Mutating a minibinder against a Holliday junction resolvase

The target is a Holliday junction resolvase from Burkholderia, or possibly one domain of it: MTHDLLIAAPVIARRVVFVVPGKPVAKGRPRFVRRGPHVRTYTPEPTERYENLVKMAAREAMRDSEPYAGPVRLIVDIGVPIPASWSEKRQRAAAAGAIGATKKPDADNVVKALKDGMNGVVYGDDGQVVDLWVSKRYATTPGVRIEAIELNLQRA

The starting binder is a helical miniprotein of 94 residues: DSWEIQLFAYFNQPEDEKELEKAQEEFIKEFTKHFKNSKRYKGLMKKLSEDVLYKIFSYVLQADEKGLAKFLKKKGIDEKLLGEAFREFFRAMQ

In silico complex, binder last:
Amino acid sequence: MTHDLLIAAPVIARRVVFVVPGKPVAKGRPRFVRRGPHVRTYTPEPTERYENLVKMAAREAMRDSEPYAGPVRLIVDIGVPIPASWSEKRQRAAAAGAIGATKKPDADNVVKALKDGMNGVVYGDDGQVVDLWVSKRYATTPGVRIEAIELNLQRA
Amino acid sequence: DSWEIQLFAYFNQPEDEKELEKAQEEFIKEFTKHFKNSKRYKGLMKKLSEDVLYKIFSYVLQADEKGLAKFLKKKGIDEKLLGEAFREFFRAMQ
């Protein structure tokens, strides 16, 4: 006999998978800094730059698709750099997942930056994220893999 | 990945502004050196002064696609050719 909750389980309407390349950066406090007049250019703060990278990667992954309107599940795999100062044996152990990535940046703060970068691109409001699955590990190629799934559920 | 994302990711690695400036200076040096004797990119490289390259980096880091396109048009820089040069350079770095 099928349970009613199993019959009502959500199904996937749409999904996108993409990678944000480069070292993951945690959400920090915004700072406003003027650059020297020699070059006369503006360079965003590190957190803003990372959010802009997330936005650019998300735009390319979404192509012409409109932002998701429904509830969203995010699956986030954070790959932080393996310290080059470690022995080759320790680096191999890190790459194999045998060493926990317990140093900064904190996974939740990286997710905050990712959600801000995806806002207005993958979804219109980060409150749409009703499921969040996050892991942080050492990776030989640093970056963040993101899977965003629009669930076939009603919005409140 | 687009050349903008590759460039972006490259410049998001430095920990502080001093290291970012060094990375940009080294990038310009190696990029210019790589295409020094290129027949294909000779015309492009004539338009890519140091100041122009720093401006391109700034637009990319701001994710300002419209500003970048307008700037390249004003400078007479073929965006397709520019992207091909950056992609070629990134391949050579691997």

The site centers on a target helix carrying Arg49, Asn52, Leu53, Met56, Ala57, Arg59 and Glu60, flanked by loops around Pro21 and from Arg40 to Pro44. The binder meets it mainly with helix 1 and the stretch from the end of helix 4 into helix 5. All structures and binding effects here come from computation rather than measurement.

Each design adds mutations to the template, meaning the best binder so far, which at first is the starting sequence.

The first design changes Val60 to Ile, Leu61 to Val and Gln62 to Trp in helix 4. On the target, Val60 grazes Met56, Leu61 packs against Pro44 and Arg49, and Gln62 rests on Tyr42 and Pro44. Predicted affinity decreases, and the template stays. Trp62 spreads across the target loop, but the shorter Val61 no longer reaches Arg49, and binder Ser58 loses its hydrogen bond to the backbone of target Tyr42. These losses may outweigh the added aromatic surface.

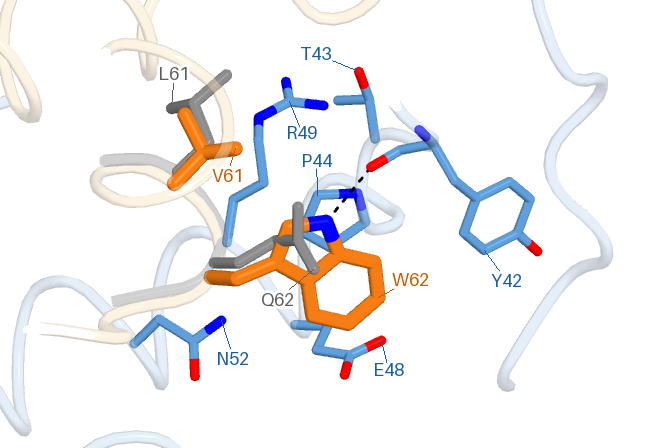
Gln62 to Trp and Leu61 to Val near target Tyr42, Pro44 and Arg49, with old side chains gray, new ones orange and target residues blue. These views use one predicted model apiece and draw its polar contacts as dashes; the text goes by what most predictions agree on, which may be fewer bonds.

In helix 1, the next design mutates Ile5 to Leu and Phe8 to Met. Ile5 touches target Pro21, Met56, Ala57 and Glu60, while Phe8 lies against target Arg49, Asn52, Leu53 and Met56. This is a far better predicted binder and becomes the template. Leu5 gives up Pro21 and Met8 gives up Arg49, but both keep their other partners, and binder Glu65 now packs against target Met56. More adaptable side chains may fit this hydrophobic patch better than a beta-branched residue and a rigid ring, though neither mutation can be credited alone.

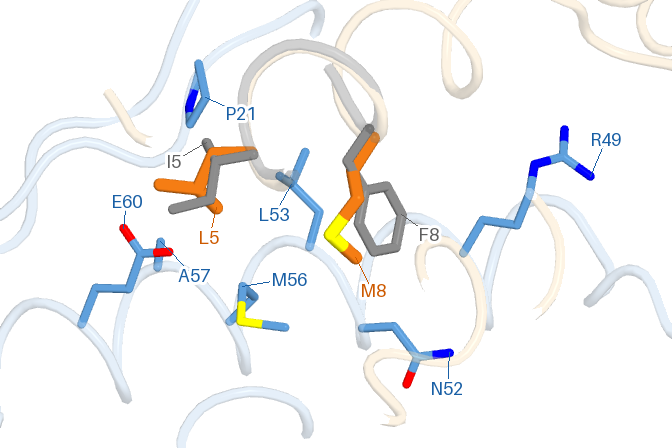
Ile5 to Leu and Phe8 to Met, with target Leu53, Met56 and Ala57.

Asn12 to Ala and Leu61 to Ala trim a loop residue that touches target Arg49 and a helix 4 residue that touches target Pro44 and Arg49. The pair is computed to be unfavorable and is dropped. Ala12 only brushes the target, while Ala61 keeps Pro44 but loses Arg49. Arginine has a long aliphatic stem, and leaving it less covered is a plausible cost.

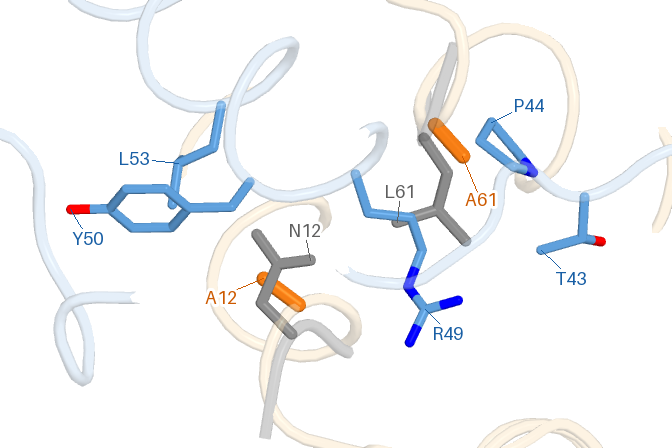
Leu61 to Ala and Asn12 to Ala, with target Pro44, Arg49 and Leu53.

Another design combines Met8 to Gln, Phe11 to Leu and Lys55 to Leu. Met8 sits on target Asn52, Leu53 and Met56, Phe11 skims target Arg49, and Lys55 leans on target Thr41. The calculation disfavors the set. Leu55 keeps its contact and Leu11 has no steady one. Gln8 hydrogen bonds to the Asn52 backbone but leaves Met56, suggesting that an amide is a poor substitute for a thioether on this nonpolar surface.

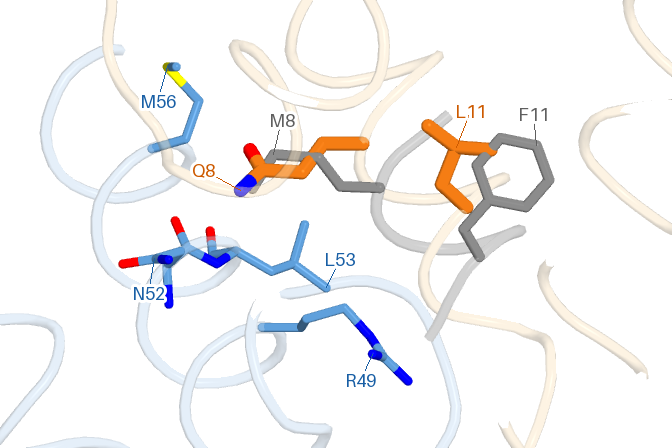
Met8 to Gln and Phe11 to Leu, with target Arg49, Asn52, Leu53 and Met56.

Met8 to Phe restores the original ring over target Leu53 and Met56, alongside Ala9 to Ser and Ser49 to Thr. Ala9 touches target Pro21, and binder Ser49 lies in a loop off the interface. The result is a poorer predicted binder. Phe8 regains target Arg49, Ser9 nearly loses Pro21, and binder Glu65 slips off Met56. This fits a preference for Met at position 8, although the polar Ser9 could also be responsible.

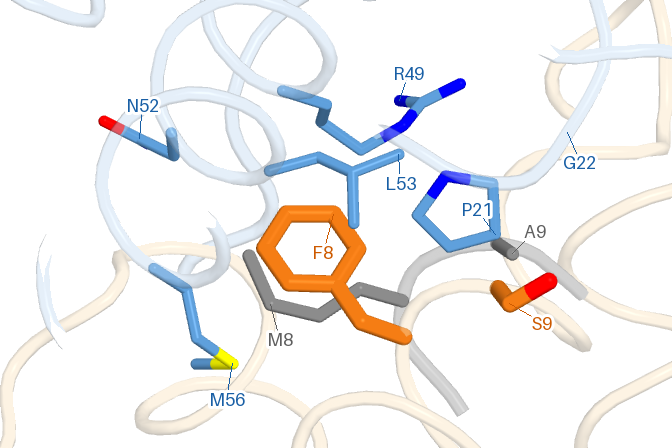
Met8 to Phe and Ala9 to Ser, with target Pro21, Arg49, Leu53 and Met56.

Phe35 to Tyr and Leu53 to Phe alter the binder's helices 2 and 4, at positions with no lasting target contact. They are predicted to be harmless but bring no clear gain, so the template stands. Neither new side chain engages the target, which probably explains the indifference.

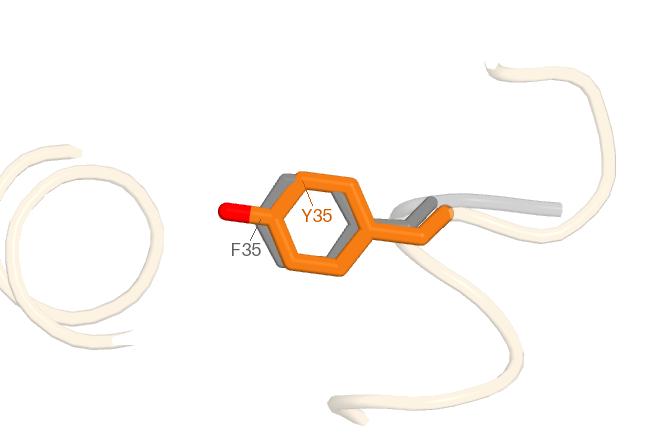
Phe35 to Tyr, with no target residue near enough to draw.

Next come Glu17 to Val, Leu61 to Asp and Ala63 to Asn. Glu17 forms a salt bridge with target Arg49, which Leu61 also touches. Ala63 nestles against target Asn52 and hydrogen bonds through its backbone to target Arg59. Predicted affinity decreases sharply. Val17 and Asp61 both let go of Arg49. Asn63 gains a bond to the Asn52 backbone but loses the one to Arg59, and binder Glu65 loses its own salt bridge to Arg59. A carboxylate in a packing position and extra bulk at 63 may together unsettle this segment.

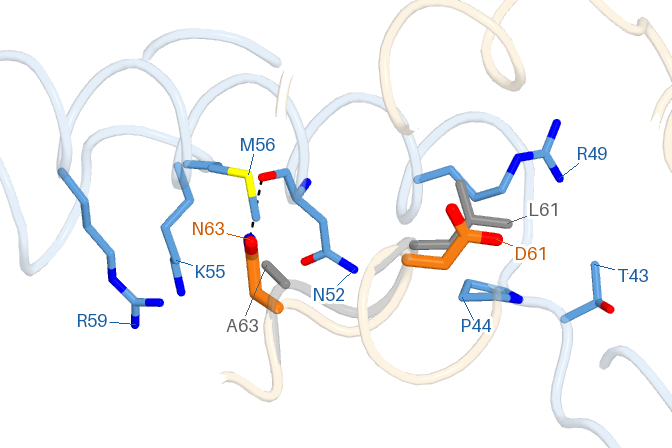
Ala63 to Asn and Leu61 to Asp, with target Pro44, Arg49, Asn52 and Arg59.

Asn12 to Ala returns, now with Glu17 to Pro and His34 to Arg. Asn12 and Glu17 both contact target Arg49, while His34 has no steady partner on the target. Predicted affinity is essentially unchanged, and the mutations are not kept. None of the new residues makes firm contact, but binder Gln13 settles against target Gly22 and Lys23, perhaps compensating. Since Ala12 is tolerated here, Leu61 to Ala looks the likelier cause of the earlier loss with paired alanines.

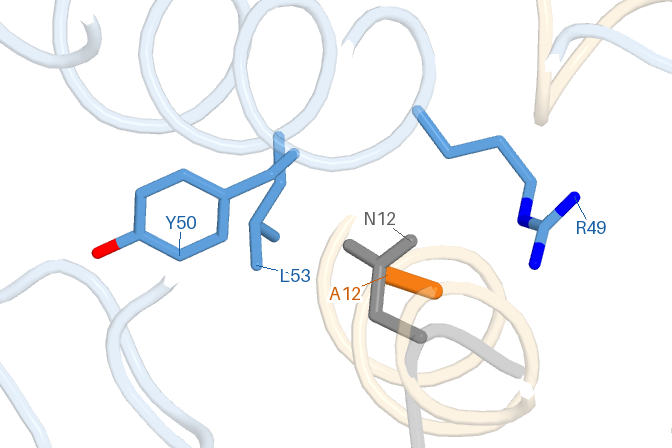
Asn12 to Ala, with target Arg49, Tyr50 and Leu53.

Leu5 to Phe and Ser58 to Asp affect opposite ends of the site. Leu5 packs against target Met56, Ala57 and Glu60, and Ser58 hydrogen bonds to the backbone of target Tyr42. Together they are predicted to be harmful. Phe5 adds target Pro21 and Leu53, yet binder Ala9 loses Pro21, and Asp58 trades the Tyr42 bond for one to target Thr43. Wider contact need not mean better fit: the ring may crowd its neighbors, and burying a carboxylate is costly.

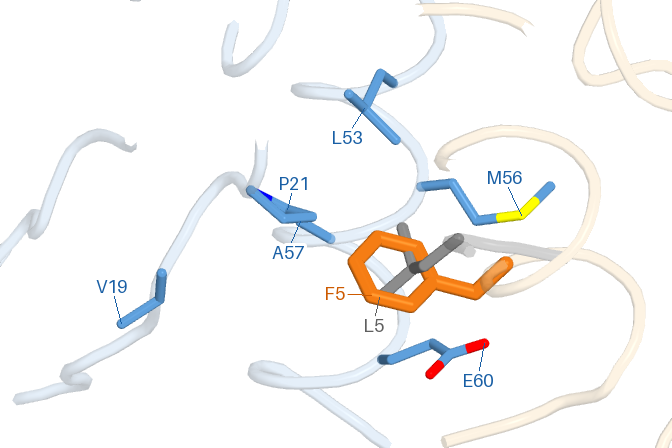
Leu5 to Phe, with target Pro21, Leu53, Met56, Ala57 and Glu60.

The following design carries Met8 to Ile, Leu61 to Lys and Ala63 to Ile. The old residues all meet target Asn52, with Met8 also covering target Leu53 and Met56, and Leu61 covering Pro44 and Arg49. It is strongly disfavored by the calculation. Ile8 loses Asn52, Lys61 exchanges its packing for a hydrogen bond to target Thr43, and Ile63 extends to target Lys55 and Met56. Those gains apparently cannot replace the close fit of the original side chains.

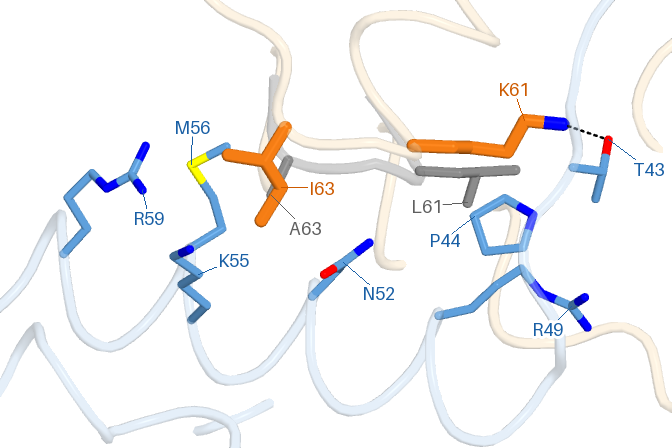
Ala63 to Ile and Leu61 to Lys, with target Thr43, Asn52, Lys55 and Met56.

Leu20 to Ile, Ser58 to Ala and Ala63 to Gly come together. Leu20 lightly touches target Thr43 and Arg49, Ser58 bonds to target Tyr42, and Ala63 contacts target Asn52 and Arg59. The combination is computed to be unfavorable. Ile20 packs more closely, but Ala58 lacks the bonding hydroxyl, and Gly63 hardly reaches its partners. Although binder Gln62 picks up a bond to Tyr42, the lost serine bond and a more flexible loop may cost more.

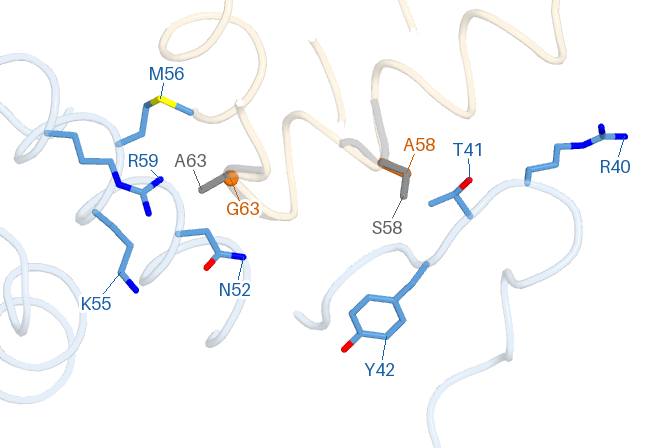
Ala63 to Gly and Ser58 to Ala, with target Thr41, Tyr42, Asn52 and Arg59.

Within helix 4, a design changes Lys55 to Thr, Leu61 to Tyr and Gln62 to His. On the target, Lys55 touches Thr41, Leu61 touches Pro44 and Arg49, and Gln62 touches Tyr42 and Pro44. This is a much poorer predicted binder. His62 preserves the old contacts, but Thr55 disengages, Tyr61 meets Thr43 in place of Arg49, and binder Ser58 loses its bond to Tyr42. Tyrosine may be too large for the space leucine fills.

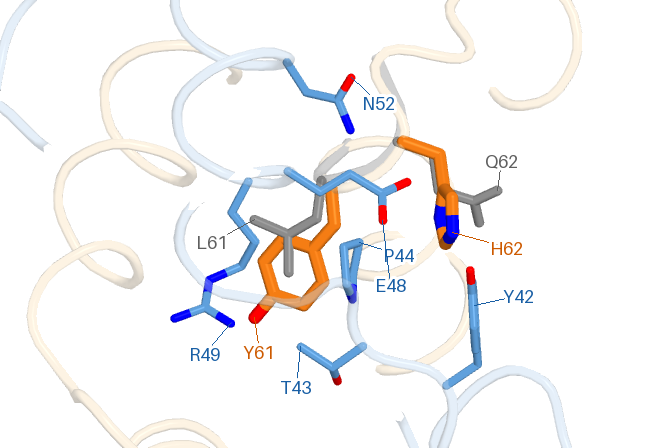
Leu61 to Tyr and Gln62 to His, with target Tyr42, Thr43, Pro44 and Arg49.

Phe11 to Trp, Ser58 to Ile and Glu65 to Ile span three binder helices. Phe11 grazes target Arg49, Ser58 bonds to target Tyr42, and Glu65 lies on target Met56 while pairing with Arg59. Predicted affinity decreases greatly. Trp11 remains peripheral, Ile58 rests on target Thr41, and Ile65 retains only Met56. The likely lesson is that nonpolar bulk does not replace a well-placed hydrogen bond and salt bridge.

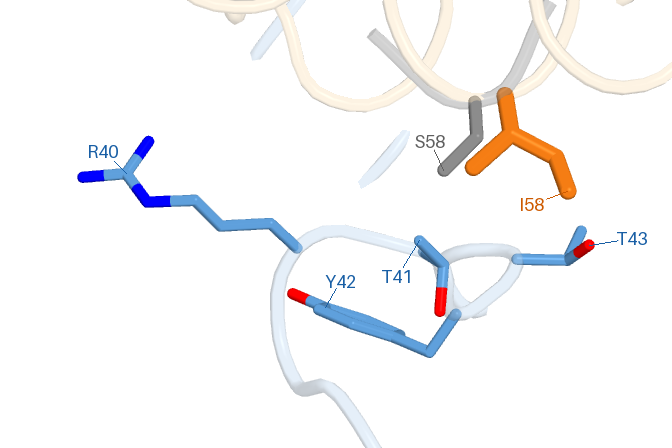
Ser58 to Ile, with target Arg40, Thr41, Tyr42 and Thr43.

Around the end of helix 1, the mutations are Ala9 to Val, Phe11 to Glu and Asn12 to Val. Ala9 sits against target Pro21, while Asn12 and, faintly, Phe11 touch target Arg49. The set is predicted to be very harmful. The calculation cannot place this binder on the target reliably, so contacts offer no explanation.

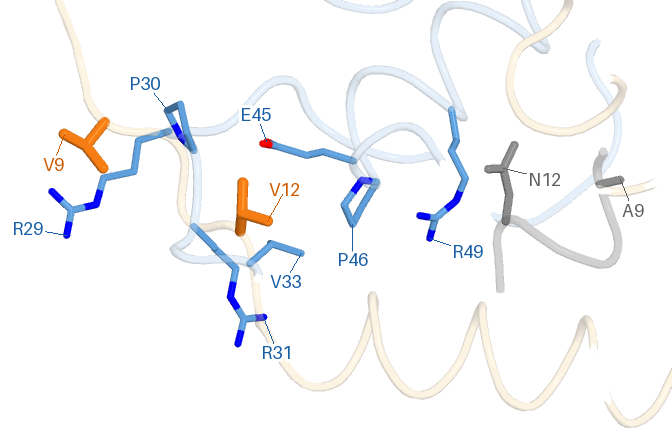
Asn12 to Val and Ala9 to Val, laid onto the template's pose, with target Arg29, Pro46 and Arg49.

Leu5 to Lys and Glu65 to Arg introduce positive charges. Both old residues pack against target Met56, and Glu65 also pairs with target Arg59. The calculation strongly disfavors the pair. Lys5 forms a salt bridge with target Glu60, but Arg65 makes no stable contact, and binder Ala63 loses its bond to Arg59. Repulsion between the arginines is a likely cause, as is placing a charge on a hydrophobic patch.

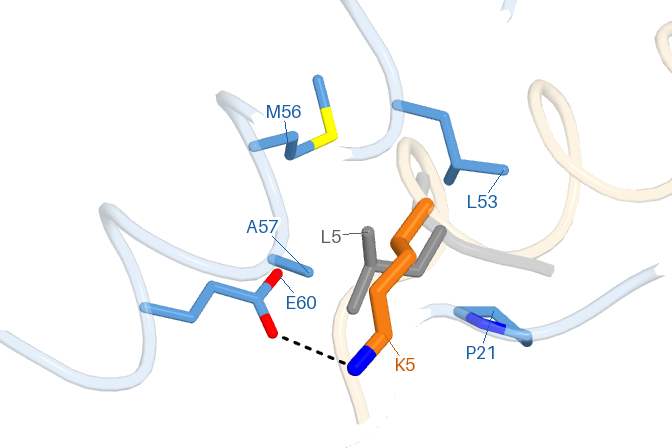
Leu5 to Lys, with target Pro21, Met56, Ala57 and Glu60.

Glu17 to Pro appears again, with Glu30 to Thr and Tyr54 to Phe. In helix 2, Glu17 pairs with target Arg49 and Glu30 is off the interface; in helix 4, Tyr54 just reaches target Thr41. Predicted affinity increases, and this design becomes the template. Phe54 packs against target Arg40, while Pro17 and Thr30 make no steady contact. Binder Asn12 trades its packing on Arg49 for a bond to the backbone of target Lys23, and binder Glu15 meets target Pro46. Proline may help shape that binder loop, but it brought no net gain in its earlier combination, so Phe54 is a plausible, unproven contributor.

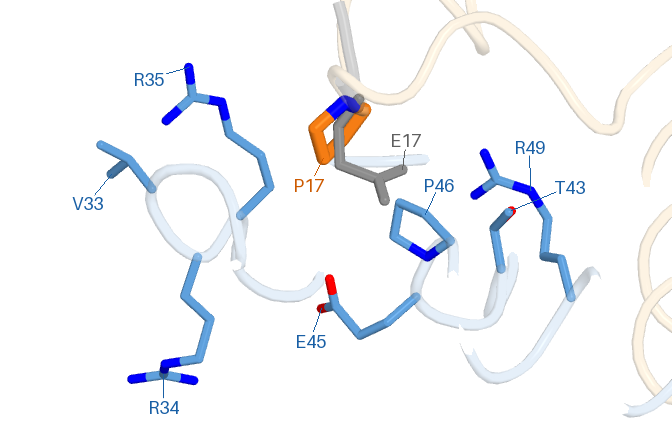
Glu17 to Pro, with target Glu45, Pro46 and Arg49.

That design is the best overall, a far better predicted binder than the start, with a confidently modelled interface. It carries Ile5 to Leu, Phe8 to Met, Glu17 to Pro, Glu30 to Thr and Tyr54 to Phe: DSWELQLMAYFNQPEDPKELEKAQEEFIKTFTKHFKNSKRYKGLMKKLSEDVLFKIFSYVLQADEKGLAKFLKKKGIDEKLLGEAFREFFRAMQ

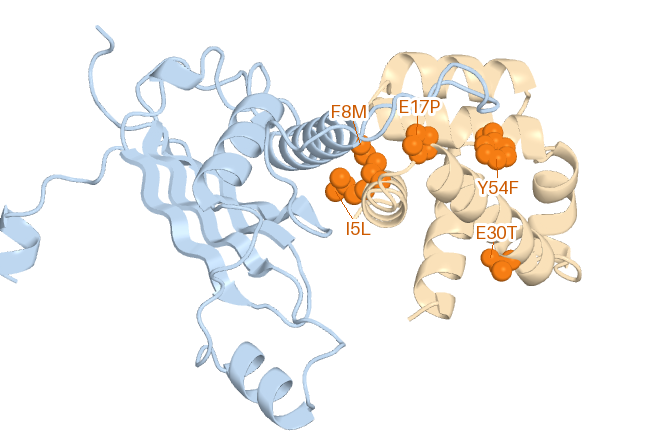
The final complex, with the target pale blue, the binder pale orange and side chains that differ from the start as orange spheres.

For this target, the predictions favor medium-sized nonpolar side chains, binder Leu5 and Met8, over target Leu53, Met56 and Ala57, with a small Ala9 beside target Pro21. They favor Leu61 between target Pro44 and Arg49, since every replacement loses the Arg49 packing and belongs to a poorer predicted binder. They also favor Ala63 against target Asn52, the Ser58 hydroxyl at the backbone of target Tyr42, and an acidic Glu65 facing target Arg59. Phe54 near target Arg40 may help, and binder Glu17's salt bridge appears dispensable.

Because the mutations come in groups, each preference is an inference. On that basis, the predictions argue against polar or aromatic residues at binder positions 5 and 8, anything larger or smaller than alanine at 63, a positive charge at 65, and giving up the serine bond at 58 for extra packing.